Designing a minibinder against the Actinomycetes mini-circle protein

Target, the mini-circle protein: MSMDDAPTPAGTSAAVPSDGPAGSAPTVAAYLAVADEAFDGIEAVLALLDDDSVNRTPLPGTVNTVFALMTHVHGMACYWGGSLIAGERNPRDRASEFRSRGTVAEARDLLDDLRTRLPGWVDIACTEGVRDPHAAGTSRSDAADVTAEWALQHLFHEIAQHSGHMEICRDLVLAD

Starting binder: MFDDDDDDDDIFDRDLVKEISYLLKRAPDKEEAEELLDFVEREFPSPLVRRFVASAREKLRKQ

Predicted complex (target, then binder):
Amino acid sequence: MSMDDAPTPAGTSAAVPSDGPAGSAPTVAAYLAVADEAFDGIEAVLALLDDDSVNRTPLPGTVNTVFALMTHVHGMACYWGGSLIAGERNPRDRASEFRSRGTVAEARDLLDDLRTRLPGWVDIACTEGVRDPHAAGTSRSDAADVTAEWALQHLFHEIAQHSGHMEICRDLVLAD
Amino acid sequence: MFDDDDDDDDIFDRDLVKEISYLLKRAPDKEEAEELLDFVEREFPSPLVRRFVASAREKLRKQ
């Protein structure tokens, strides 16, 4: 057991607002298990691609690629989990994510970065809440008003949604 | 839609609609097209995608 942790000093219990910490150790473990499934799904997409196909558009007239989707997933997660929840300074050029190109190894590095950092973000959300409600990096007008639970659910929903989009792109690219 | 700019969805939704439209044209029958639309509606619940799905279902009914 890694924790001889002192509980957060104040020890506030039944009066804690619903926008406070998201939960207990079983809840944290559940979040991390869901995240691992999504990350494994993205890895399965990348495993079928190479440095050429990871940057190939699925259809004439489309511009998105699996690499760009991965860059977007990384940037989005660094905003919601990193900047908003954890209070990290994660500069983001959202528009450039759309245009990004690179290697499968670089895409895996982005995925591995998220695998490494997400547990800390979940722990903060579940034990503290949102550290920086005014973090820059989103065009959403409501980001300052969200709860930690909403931010985590939004983050996981976006990872899953974009993972599904990567699967569509992979299938179209490989069907050539 | 006034504030439907979820910046995480809008960048890719235009292409997604094109990609799903392409897949719908290749569906072997109405049943497969409806299954694809059911999947898309569950996985991509953005306003743009919902409007696309509604339009696609209407076109499918007329065939």

Every structure and binding outcome described here is a computational prediction, not a measurement.

The target site combines helices and loops. Its L69, H72 and F98 offer a surface for rings and other nonpolar groups, met by binder I11 and F12. The target loop from G61 to N64 offers hydrogen bonds to binder D15 and K18, while target P58, L59, I168 and L172 form a hydrophobic patch farther along the binder's first helix. The binder's acidic N-terminal loop lies near target R92 and R94.

1. The first round combines D8N, F12W, Y22F and E43R, and predicted binding is probably indistinguishable from the start. Binder W12 keeps the old contacts with target N64, L69 and H72 and adds A68, F98 and H162. Binder R43 hydrogen-bonds to the target's A160 backbone, and F22 sits much as the tyrosine did. Binder N8, however, loses target H72 and the salt bridge to R92, so gains and losses may cancel. The starting design stays.

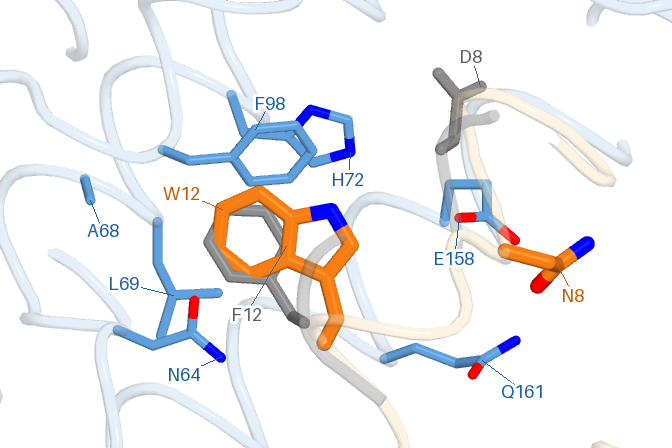
F12W and D8N with target residues including L69, H72 and F98; old side chains are gray, new ones orange and target residues blue. Only one of the repeated predictions is pictured each time, with dashes for its possible hydrogen bonds; the text goes by what most predictions agree on, which may be fewer bonds.

2. With F12G and E19K, predicted binding weakens sharply, and the binder cannot be placed reliably. Glycine removes the ring that lay against target N64, L69 and H72, and may loosen the helix. Lysine reverses the charge of a residue that hydrogen-bonded to target H165. Either could be responsible.

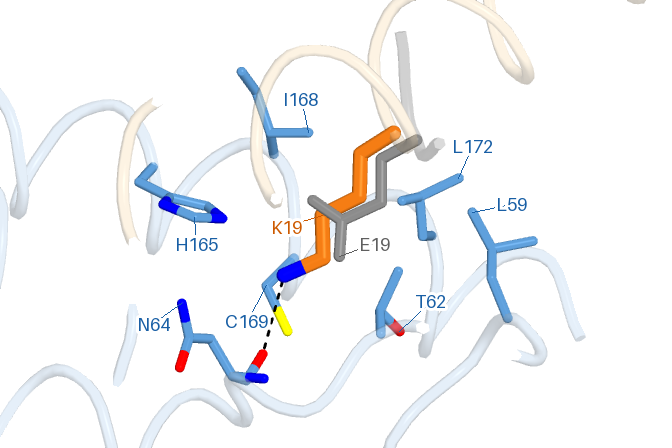
E19K with target L59, H165, I168 and L172.

3. Combining D8N, I11E, L16F and F44Y renders the binder far less potent in the prediction. No dependable complex emerges, so we reason from the old contacts. I11E puts a charge where a nonpolar side chain met target F98, and D8N gives up the charge that paired with target R92. The larger side chains at binder positions 16 and 44 might crowd target H165.

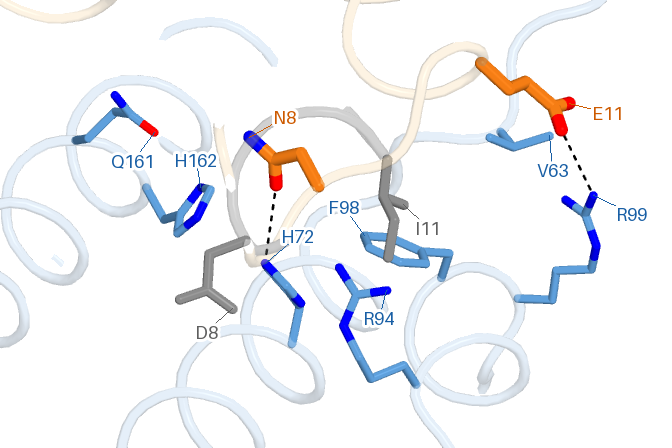
D8N and I11E with target H72, R94 and F98.

4. Against the target, the D9Y, D15N form is predicted to perform worse than the best design so far. Its placement is uncertain. D9Y removes a like charge near target E158, which might seem helpful. But binder D15 hydrogen-bonded to the backbone of target V63 and N64, and a neutral amide may hold that loop less well than a carboxylate.

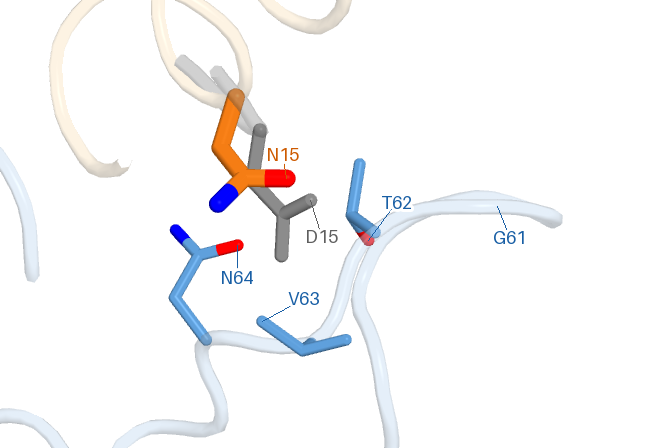
D15N with target G61, T62, V63 and N64.

5. D5V with R14G weakens predicted binding. Binder D5 only grazed target S139, and V5, R14 and G14 make no lasting contact, so the interface does not explain the result. One possibility is that glycine destabilizes the first helix.

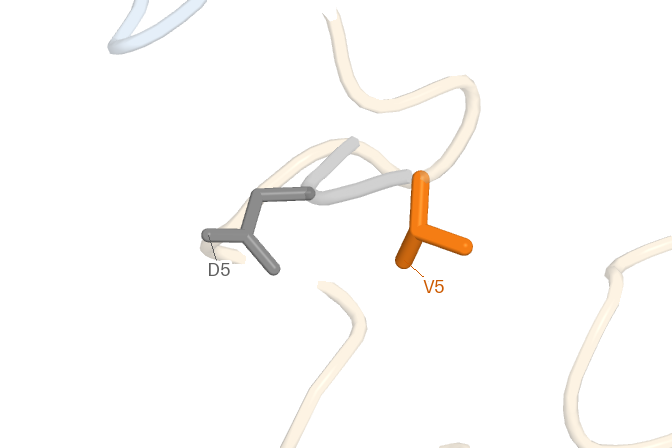
D5V, with the old binder laid onto the new pose and no target residue near enough to draw.

6. Next come D5N and F12H, and the computed complex is probably much looser than the start. No trustworthy arrangement is found. Since binder D5 hardly engaged the target, suspicion falls on position 12, where the more polar histidine may suit target L69 poorly, although neither mutation is tested alone.

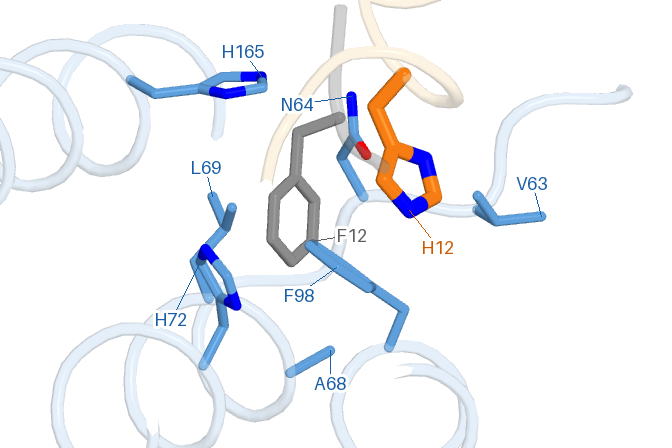
F12H with target N64, L69, H72 and F98.

7. With D8R, D9K, E19Y and F44S, binding is expected to weaken. The new geometry is unresolved. The charge reversals could make the binder's loop repel target R92 and R94, and serine cannot fill the space that binder F44 occupied against target G164, H165 and I168. Tyrosine's effect at position 19 cannot be separated from these.

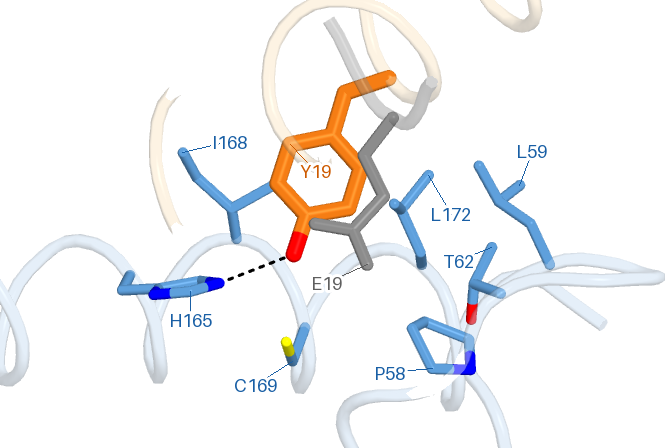
E19Y with target P58, L59, H165 and L172.

8. The set D6S, D9K, I11M and D15T leaves the binder less potent, as modelled, and without a well-defined position. Threonine probably cannot reproduce the hydrogen bonds from binder D15 to the target loop, and methionine changes the shape presented to target F98. As in round 4, positions 9 and 15 change together, so the cause remains open.

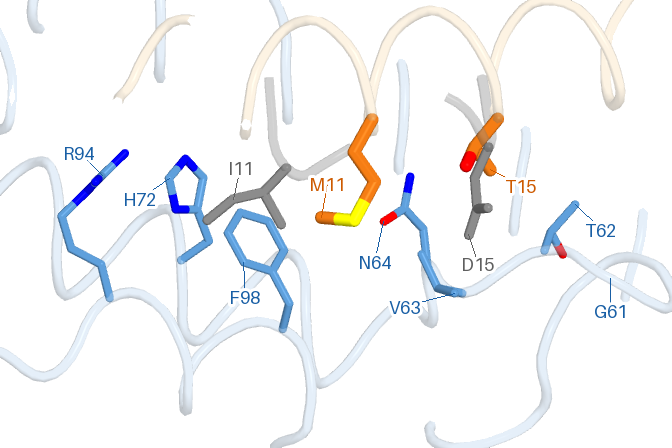
D15T and I11M with target T62, V63, N64 and F98.

9. The F12L, E19D form is predicted to perform far worse than the start, which is still the best design so far. There is no reliable structure to inspect, but both side chains shrink. Leucine may cover target L69 and H72 less well than a flat ring, while aspartate keeps a charge beside the hydrophobic patch and may fall short of target H165.

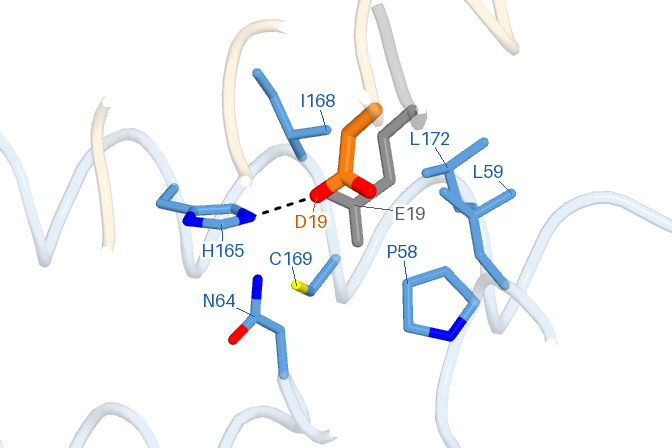
E19D with target P58, L59, H165 and L172.

10. E19I with E43R improves predicted binding. Binder I19 gives up the hydrogen bond to target H165 but keeps P58, L59 and L172 and adds I168, a plausible gain from matching a nonpolar side chain to a nonpolar patch. In the binder's second helix, E43 only brushed target Q161, whereas R43 forms a salt bridge with target E167 and a hydrogen bond to the A160 backbone. Both mutations are carried forward, with the credit unassigned.

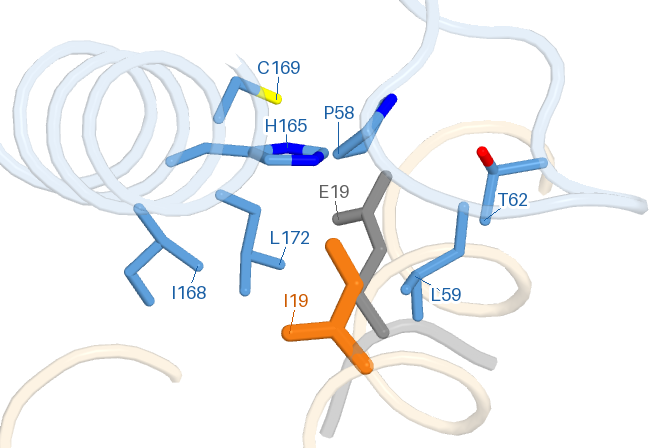
E19I with target P58, L59, I168 and L172.

11. Now take D4F, D5W, I19M and F44N: the modelled complex is probably tighter than the best design so far. Binder F4 lies against target W150, Q153, H154 and H157, where aspartate had no lasting contact, and binder W5 reaches target R140 and H157. The longer, flexible M19 trades target L59 for H165 and C169. Binder N44 replaces the old ring's packing with hydrogen bonds to target H157 and Q161. The binder also shifts, bringing its F39 against target G164 and E167. All four mutations are kept, and any may contribute.

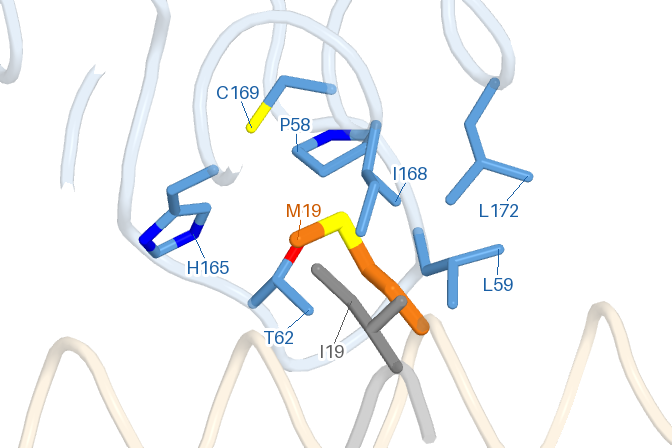
I19M with target P58, H165, I168, C169 and L172.

12. With F2N and R43L, predicted binding holds steady. Binder N2 retains target D142 but loses D145, V146 and W150. Binder L43 gives up the salt bridge to target E167 and rests against Q161 and G164. The lost contacts therefore seem dispensable here, and the round 11 design stays.

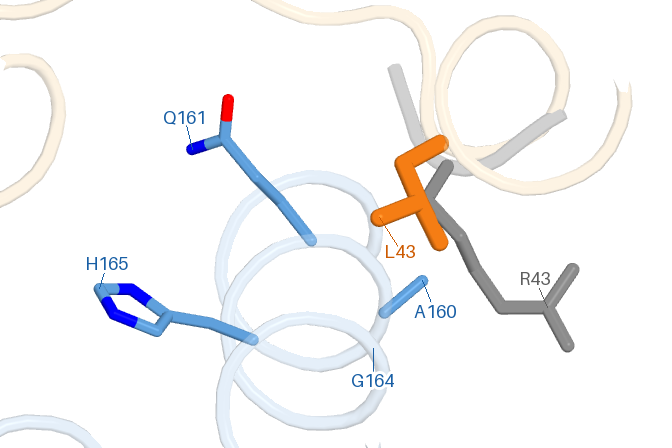
R43L with target A160, Q161, G164 and H165, the old binder laid onto the new pose.

13. Together, F4D, I11E, M19I and N44F render the binder much less potent in the prediction. Binder D4 loses the ring's contacts around target W150, I19 no longer reaches target H165, I168 or C169, and F44 exchanges hydrogen bonds for packing. The binder moves, and its Y22 and L23 leave target L172. Three of these mutations are reversions; the other sets a carboxylate against target F98, probably a poor match, as in round 3.

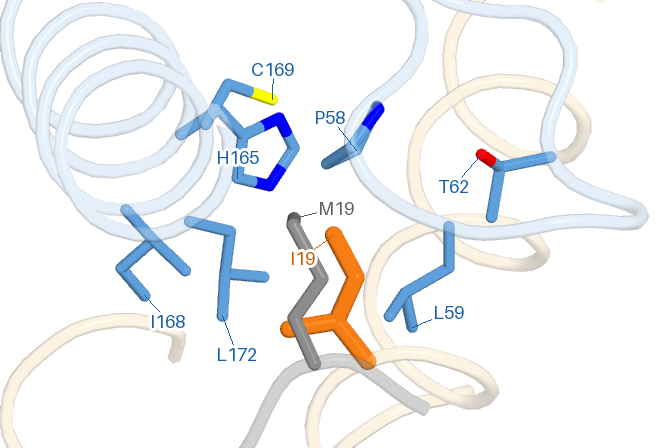
M19I with target P58, L59, I168 and L172.

14. Against the target, the F12W, S46E form is expected to perform far worse than the best design so far. Binder W12 loses target H165 but gains A68, E97 and a hydrogen bond to H72. Binder S46 scarcely met target Q161, and E46 now brings a negative charge close to target E158. Binder F4 also loses target W150 and H154. Tryptophan was tolerated among the round 1 mutations, so repulsion is a reasonable suspect, though the larger ring may fit this design less well.

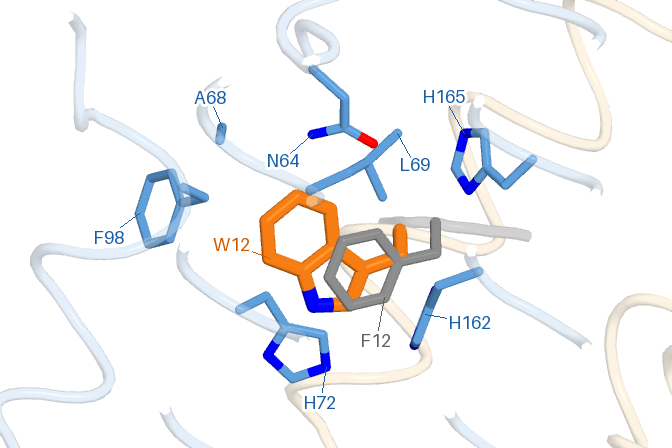
F12W with target A68, L69, H72, F98 and H165.

15. The combination W5Q, F12Q, D15Y and N44Y greatly weakens predicted binding, and no convincing complex results. It removes the binder rings that met target H157 and the L69, H72 and F98 surface. It also puts bulky tyrosines where small polar residues made hydrogen bonds, so several losses may add up.

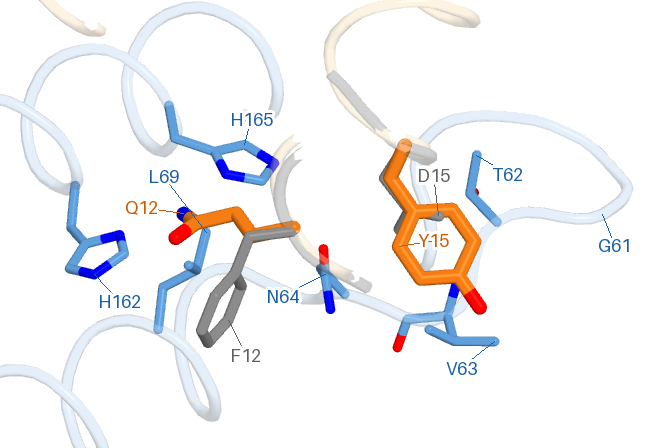
D15Y and F12Q with target V63, N64 and L69, the variant laid onto the earlier design's pose.

16. For I11P with K18R, predicted binding is probably tighter than in the best design so far. Binder P11 keeps target F98 and adds V63; proline is nonpolar and often well tolerated at the start of a helix. Binder K18 touched target T62 and hydrogen-bonded to the G61 backbone, whereas R18 bonds to the backbone of target P60. As the binder shifts, its F12 gains target V63 and A68 but loses H165, and its D13 hydrogen-bonds to target Q161. Both mutations are kept, their separate effects unknown.

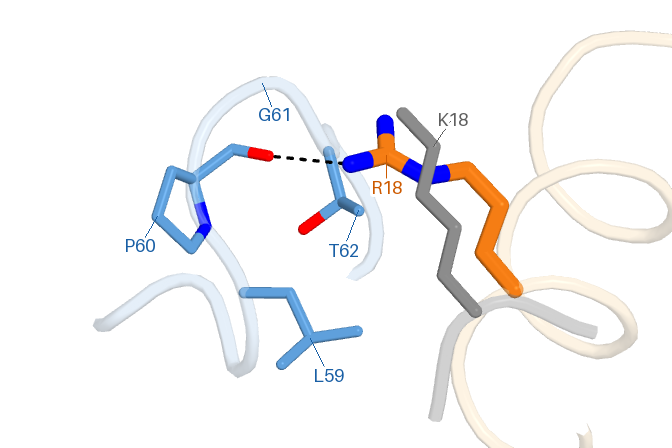
K18R with target L59, P60, G61 and T62.

The round 16 design is the best overall, with a confidently modelled interface and far better predicted binding than the start. It carries D4F, D5W, I11P, K18R, E19M, E43R and F44N.

Final binder: MFDFWDDDDDPFDRDLVRMISYLLKRAPDKEEAEELLDFVERRNPSPLVRRFVASAREKLRKQ

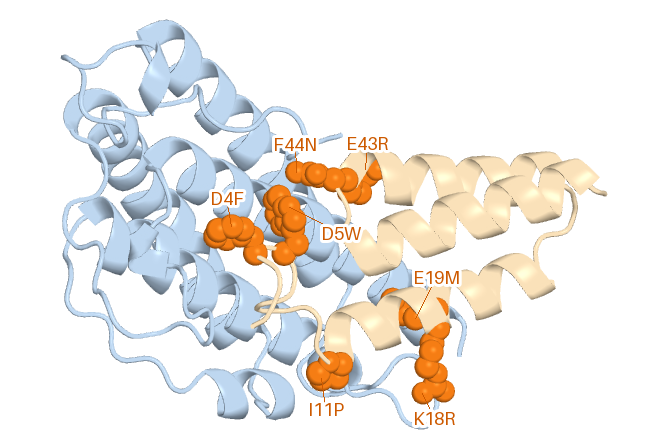
The final complex, with the target pale blue, the binder pale orange and side chains that differ from the start as orange spheres.

The predictions favor an interface carried by the binder's first helix. It has a nonpolar residue at position 11 against target F98, phenylalanine at 12 against target L69 and H72, and aspartate at 15 bonding to the target's V63 and N64 backbone. Position 18 supplies a long hydrogen-bond donor to the same loop, and position 19 a nonpolar side chain, methionine in the best design, for the patch around target P58, I168 and L172. Binder F39, R43, N44 and S46 add support along the target helix from H157 to I168. The rings at binder positions 4 and 5 arrive with an improvement but are not among the final contacts, so their role is less certain.

Because the mutations come in groups, the cautions are inferences. The predictions disfavor small or polar replacements for binder F12, loss of D15, a charge at position 19, and acidic residues at positions 11 and 46, beside target F98 and E158 respectively.